# Reading an antibody interface on a bacterial carrier domain

The starting design is an antibody Fv modelled against a carrier domain-containing protein from Bacillota.

Target: MERKEIIEKLIEFASLAFKVDASTLSEDTNLNELGTASMQRVSMTASIENEFDVMIPVARFGQFETISKLADYIEEEA

Starting design: VH: EVQLVESGGGLVQPGGSLRLSCAASGFDIDDYQIHWVRQAPGKGLEWVAYILAPLNFRYYADSVKGRFTISADTSKNTAYLQMNSLRAEDTAVYYCARGELTEEPPYIDIFTIDYWGQGTLVTVSS VL: DIQMTQSPSSLSASVGDRVTITCRASQSIDEALAWYQQKPGKAPKLLIYSADKLHSGVPSRFSGSRSGTDFTLTISSLQPEDFATYYCQQSFQRPWTFGQGTKVEIK

All structures and binding outcomes here come from computational prediction, and none from an assay. Numbering runs sequentially along each chain. H: and L: mark the antibody's heavy and light chains, and unprefixed residues belong to the target.

The heavy chain covers a helical stretch from Ser38 to Ala46 and also reaches Ala59. The light chain lies along Met55 to Arg60 and reaches Glu49. Each design is compared with its parent, the best design so far.

## The heavy chain along the helix

We begin with valine in place of H:Phe57, whose ring rests on Ala46. The predicted verdict for binding is essentially no change. Valine meets Ser43 instead, and H:Tyr59 gains a hydrogen bond to Glu49, while H:Leu55 loses Ser43. Gains and losses may cancel, and the parent stays.

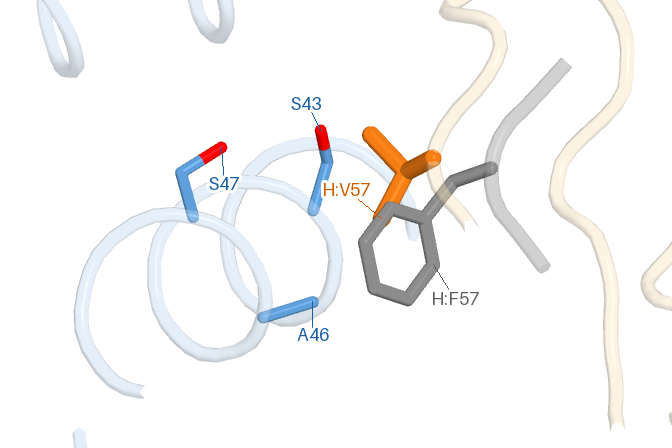
Valine in place of H:Phe57 near Ser43, Ala46 and Ser47, with the old side chain gray, the new one orange and target residues blue. Each close-up shows one of several predicted models, with close polar atoms joined by dashes; the text goes by what most predictions agree on, which may be fewer bonds.

Next comes methionine in place of H:Gln33, which lies against Met39. Once this mutation is made, the binder is expected to grip about as tightly as the parent. Methionine only grazes Met39 and Val42, so its nonpolar character probably finds little use. It is not kept.

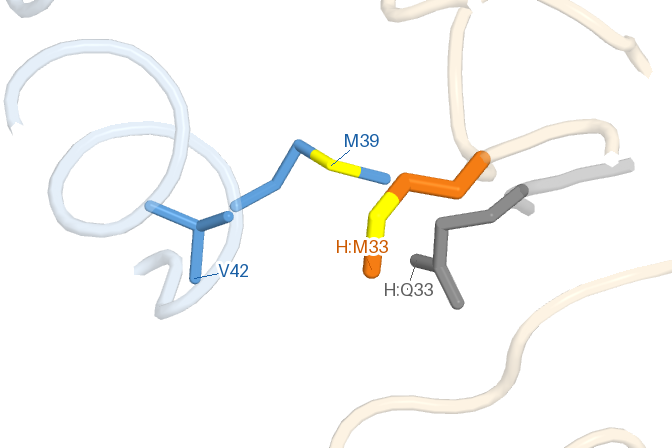
Methionine in place of H:Gln33, with Met39 and Val42.

## Nonpolar contacts of the CDR3 loops

Consider leucine in place of L:Phe92, which contacts Pro57, Ala59 and Arg60 and makes backbone hydrogen bonds with Val58 and Ala59. With leucine present, the target is predicted to be engaged far better. Leucine keeps Pro57 and Arg60 but loses the other contacts, while H:Asp109 reaches Val58 and H:Phe57 reaches Asn50. A smaller side chain may let the loops settle better, though the contacts alone do not explain so large a gain. This design becomes the parent.

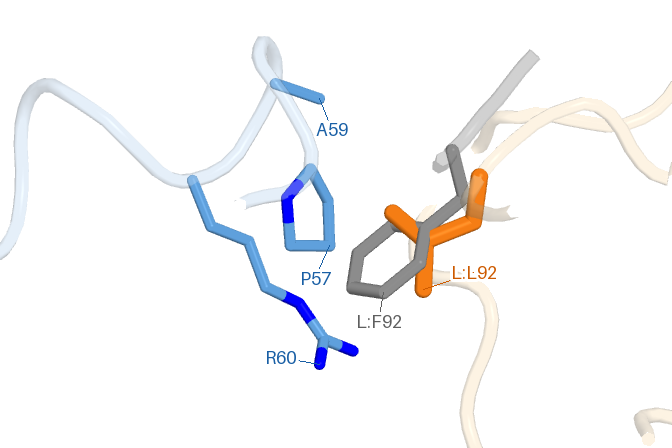
Leucine in place of L:Phe92, with Pro57, Ala59 and Arg60.

Now take serine in place of H:Phe111, which sits against Val42 and Val58. The computed verdict is impairment. Serine makes no lasting contact with the target, and a small polar group probably leaves this nonpolar patch uncovered. Phenylalanine stays.

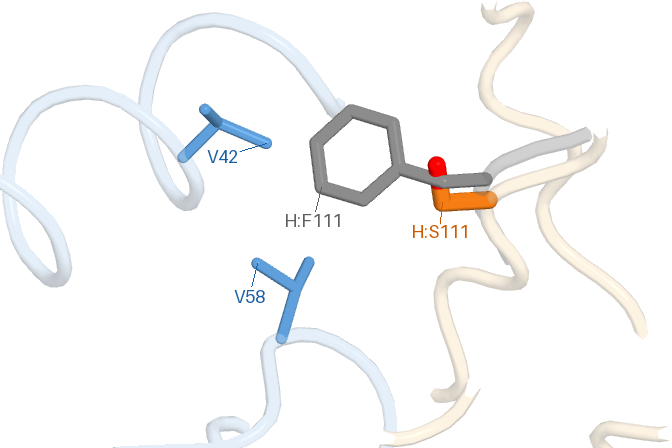
Serine in place of H:Phe111, with Val42 and Val58.

## The light chain from Glu49 to Arg60

The next design has leucine in place of L:Arg94, the salt-bridge partner of Glu49. The binder is predicted to grip far more loosely than the parent. No reliable binding arrangement emerges, so new contacts cannot be read. Leucine has no charge to offer Glu49, which is the likely problem. The parent stands.

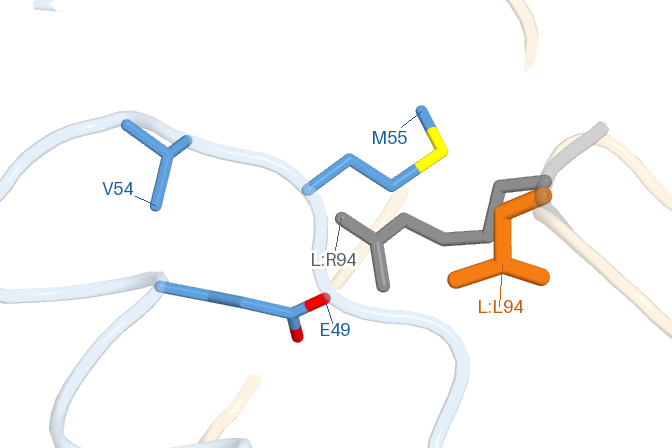
Leucine in place of L:Arg94, overlaid on the parent's pose, with Glu49, Val54 and Met55.

Another design carries tyrosine in place of L:Asp30, which pairs with Arg60. In the prediction, the target is engaged far worse, and the complex has no dependable geometry. Losing the negative charge is a plausible cause, although the added bulk could also matter. Aspartate stays.

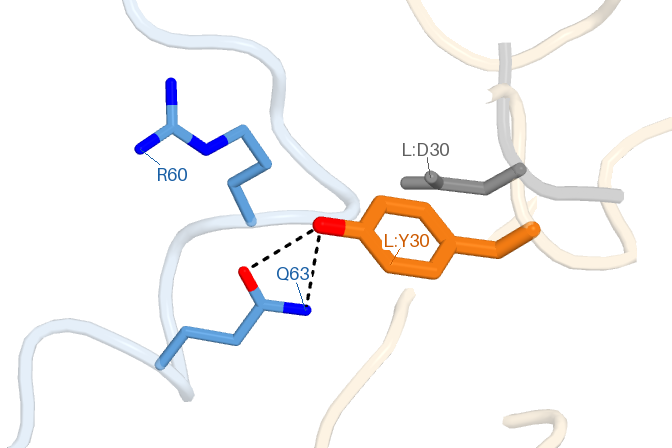
Tyrosine in place of L:Asp30, with Arg60 and Gln63.

We turn to tyrosine in place of L:Arg94, which in the parent still pairs with Glu49. The predicted verdict is severe impairment. The binder's placement is again uncertain. Tyrosine can donate a hydrogen bond, but that apparently cannot replace a positive charge, and the mutation is dropped.

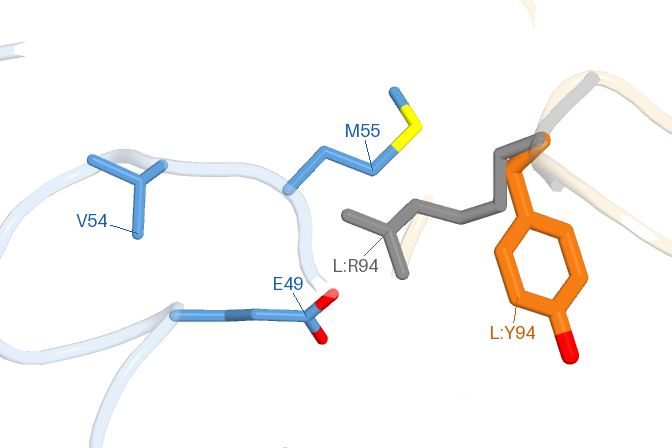
Tyrosine in place of L:Arg94, overlaid on the parent's pose, with Glu49, Val54 and Met55.

Then comes proline in place of L:Arg94, at the same Glu49 contact. The modelled grip is far looser than the parent's. Proline merely brushes Met55, and H:Phe57 loses contact with Ser47. Proline also restricts the backbone, but the missing charge is the simplest explanation shared by all these replacements. Arginine stays.

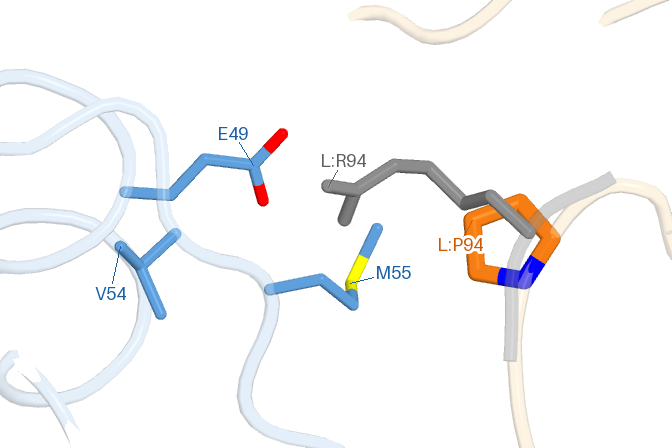
Proline in place of L:Arg94, with Glu49, Val54 and Met55.

Next door, we examine methionine in place of L:Gln93, which leans on Met55. With this mutation, the target is predicted to be engaged better. Methionine covers both Met55 and Pro57, and H:Glu103 gains a hydrogen bond to Ser38. A flexible nonpolar chain probably suits these hydrophobic neighbours better than an amide does. This design becomes the parent.

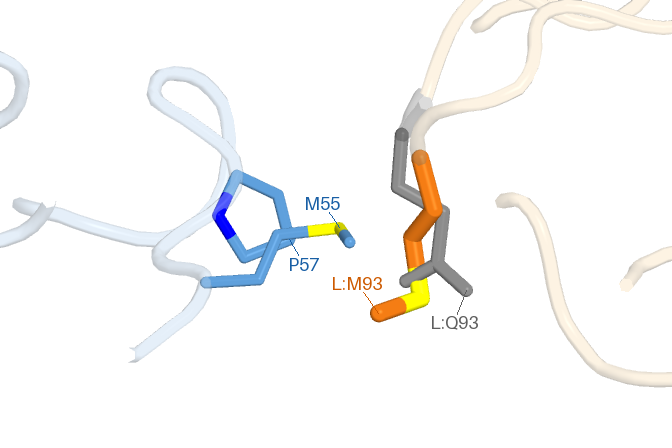
Methionine in place of L:Gln93, with Met55 and Pro57.

On this background, consider again leucine in place of L:Arg94, which now touches Met55 as well as pairing with Glu49. The computed verdict is severe impairment, with no trustworthy placement of the binder. The neighbouring methionine does not appear to make the salt bridge dispensable, so arginine is retained.

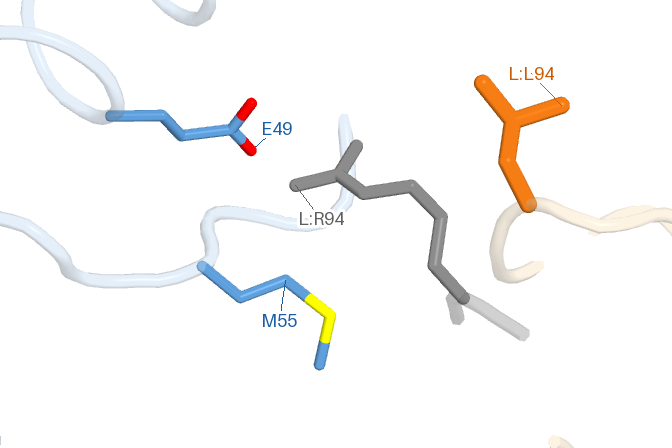
Leucine in place of L:Arg94, with Glu49 and Met55.

## CDR-H3, CDR-L1 and their surroundings

Take tyrosine in place of H:Phe111, the ring against Val42 and Val58. The binder is expected to grip far more loosely than the parent, and its position is poorly defined. Tyrosine adds only a hydroxyl, which may be costly to bury against valines without a hydrogen-bonding partner. The parent is unchanged.

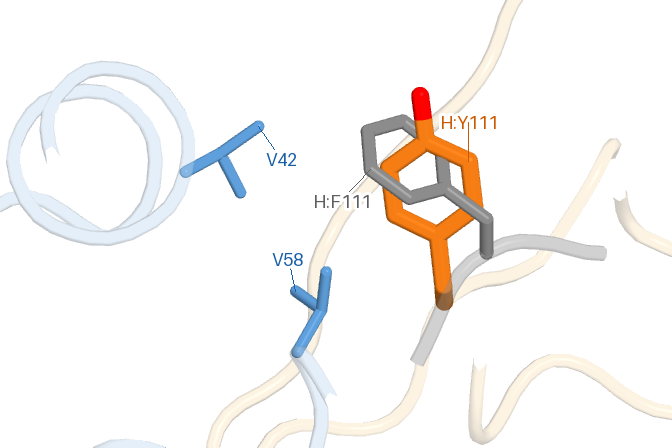
Tyrosine in place of H:Phe111, with Val42 and Val58.

The next mutation is leucine in place of L:Ile29, which makes only glancing contact with Arg60. The target is predicted to be engaged far worse. Leucine grazes Arg60 just as lightly, but distant contacts shift: H:Tyr107 trades Arg41 for Asn32 and Gly62, and H:Glu103 loses its hydrogen bond to Ser38. The local contacts do not explain the result. Isoleucine may help shape the loop bearing L:Asp30, and it stays.

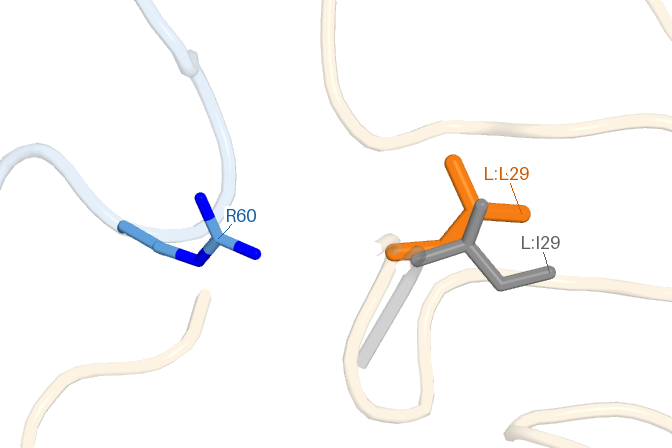
Leucine in place of L:Ile29, with Arg60.

Now consider tryptophan in place of H:Phe111, again starting from contacts with Val42 and Val58. The predicted verdict is improvement. Tryptophan lies against Val42 but no longer Val58, so extra contacts do not account for the gain. Its broad ring may fill the space better. Taken with serine and tyrosine, this suggests a preference for a large aromatic side chain without a hydroxyl. This design becomes the parent.

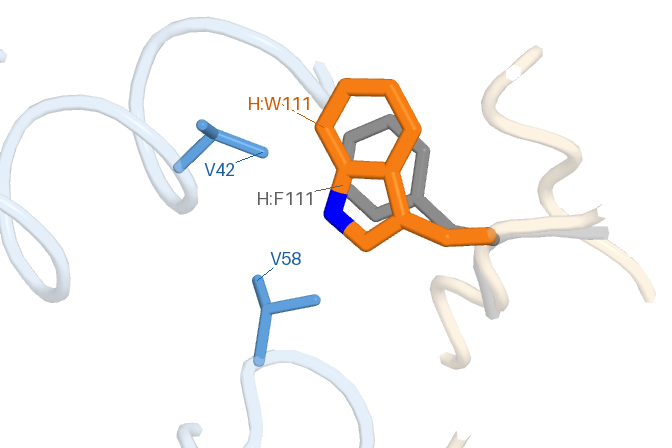
Tryptophan in place of H:Phe111, with Val42 and Val58.

The next design combines leucine in place of H:Phe57, phenylalanine in place of H:Tyr107 and valine in place of L:Ala32. In the parent, H:Phe57 contacts Ala46, Ser47 and Asn50, H:Tyr107 contacts Thr36 and Arg41, and L:Ala32 has no consistent target partner. Once these mutations are made, the binder is predicted to grip more tightly. H:Leu57 keeps only Ala46, H:Phe107 meets Asn32 and Arg41, and L:Val32 just brushes Ala59. Nonpolar surfaces may fit together better, but no mutation can be credited individually. All three pass into the new parent.

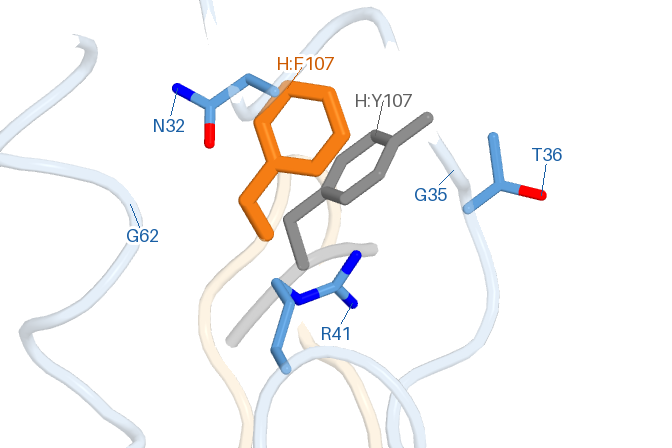
Phenylalanine in place of H:Tyr107, with Asn32, Gly35, Thr36, Arg41 and Gly62.

We also examine tryptophan in place of H:Ile110, which lightly touches Ala59. In the model, the target is engaged worse than by the parent. Tryptophan finds no stable contact with it, although H:Glu103 gains a hydrogen bond to Ser38. The larger ring may disturb the loop without adding useful surface. Isoleucine stays.

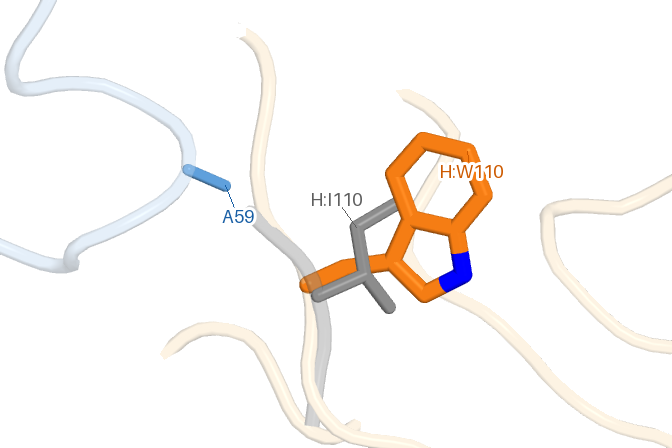
Tryptophan in place of H:Ile110, with Ala59.

## What the target wants from a binder

The best design carries H:Leu57, H:Phe107, H:Trp111, L:Val32, L:Leu92 and L:Met93. It has a confidently modelled interface and far better predicted binding than the start.

Best design: VH: EVQLVESGGGLVQPGGSLRLSCAASGFDIDDYQIHWVRQAPGKGLEWVAYILAPLNLRYYADSVKGRFTISADTSKNTAYLQMNSLRAEDTAVYYCARGELTEEPPFIDIWTIDYWGQGTLVTVSS VL: DIQMTQSPSSLSASVGDRVTITCRASQSIDEVLAWYQQKPGKAPKLLIYSADKLHSGVPSRFSGSRSGTDFTLTISSLQPEDFATYYCQQSLMRPWTFGQGTKVEIK

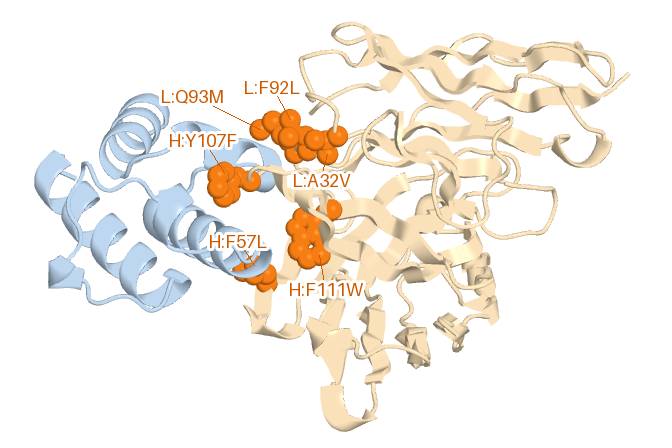
The whole final complex, with the target pale blue, the binder pale orange and side chains that differ from the start as orange spheres.

The predictions favor complementary charges around a nonpolar centre. L:Arg94 should stay positive opposite Glu49, and L:Asp30 negative opposite Arg60. H:Glu103 and H:Asp109 pair with Arg41, while H:Leu52, H:Leu55 and H:Leu101 cover the helix around Met39 and Val42, although these positions are untested.

For packing, the predictions favor tryptophan at H:111 against Val42, leucine at L:92 against Pro57 and Arg60, and methionine at L:93 across Met55 and Pro57. H:Leu57, H:Phe107 and L:Val32 are supported only as a set.

The changes to avoid, by the same predictions, are uncharged replacements for L:Arg94 or L:Asp30, serine or tyrosine at H:111, leucine at L:29 and tryptophan at H:110. These last two positions show that a residue can matter even when it hardly meets the target.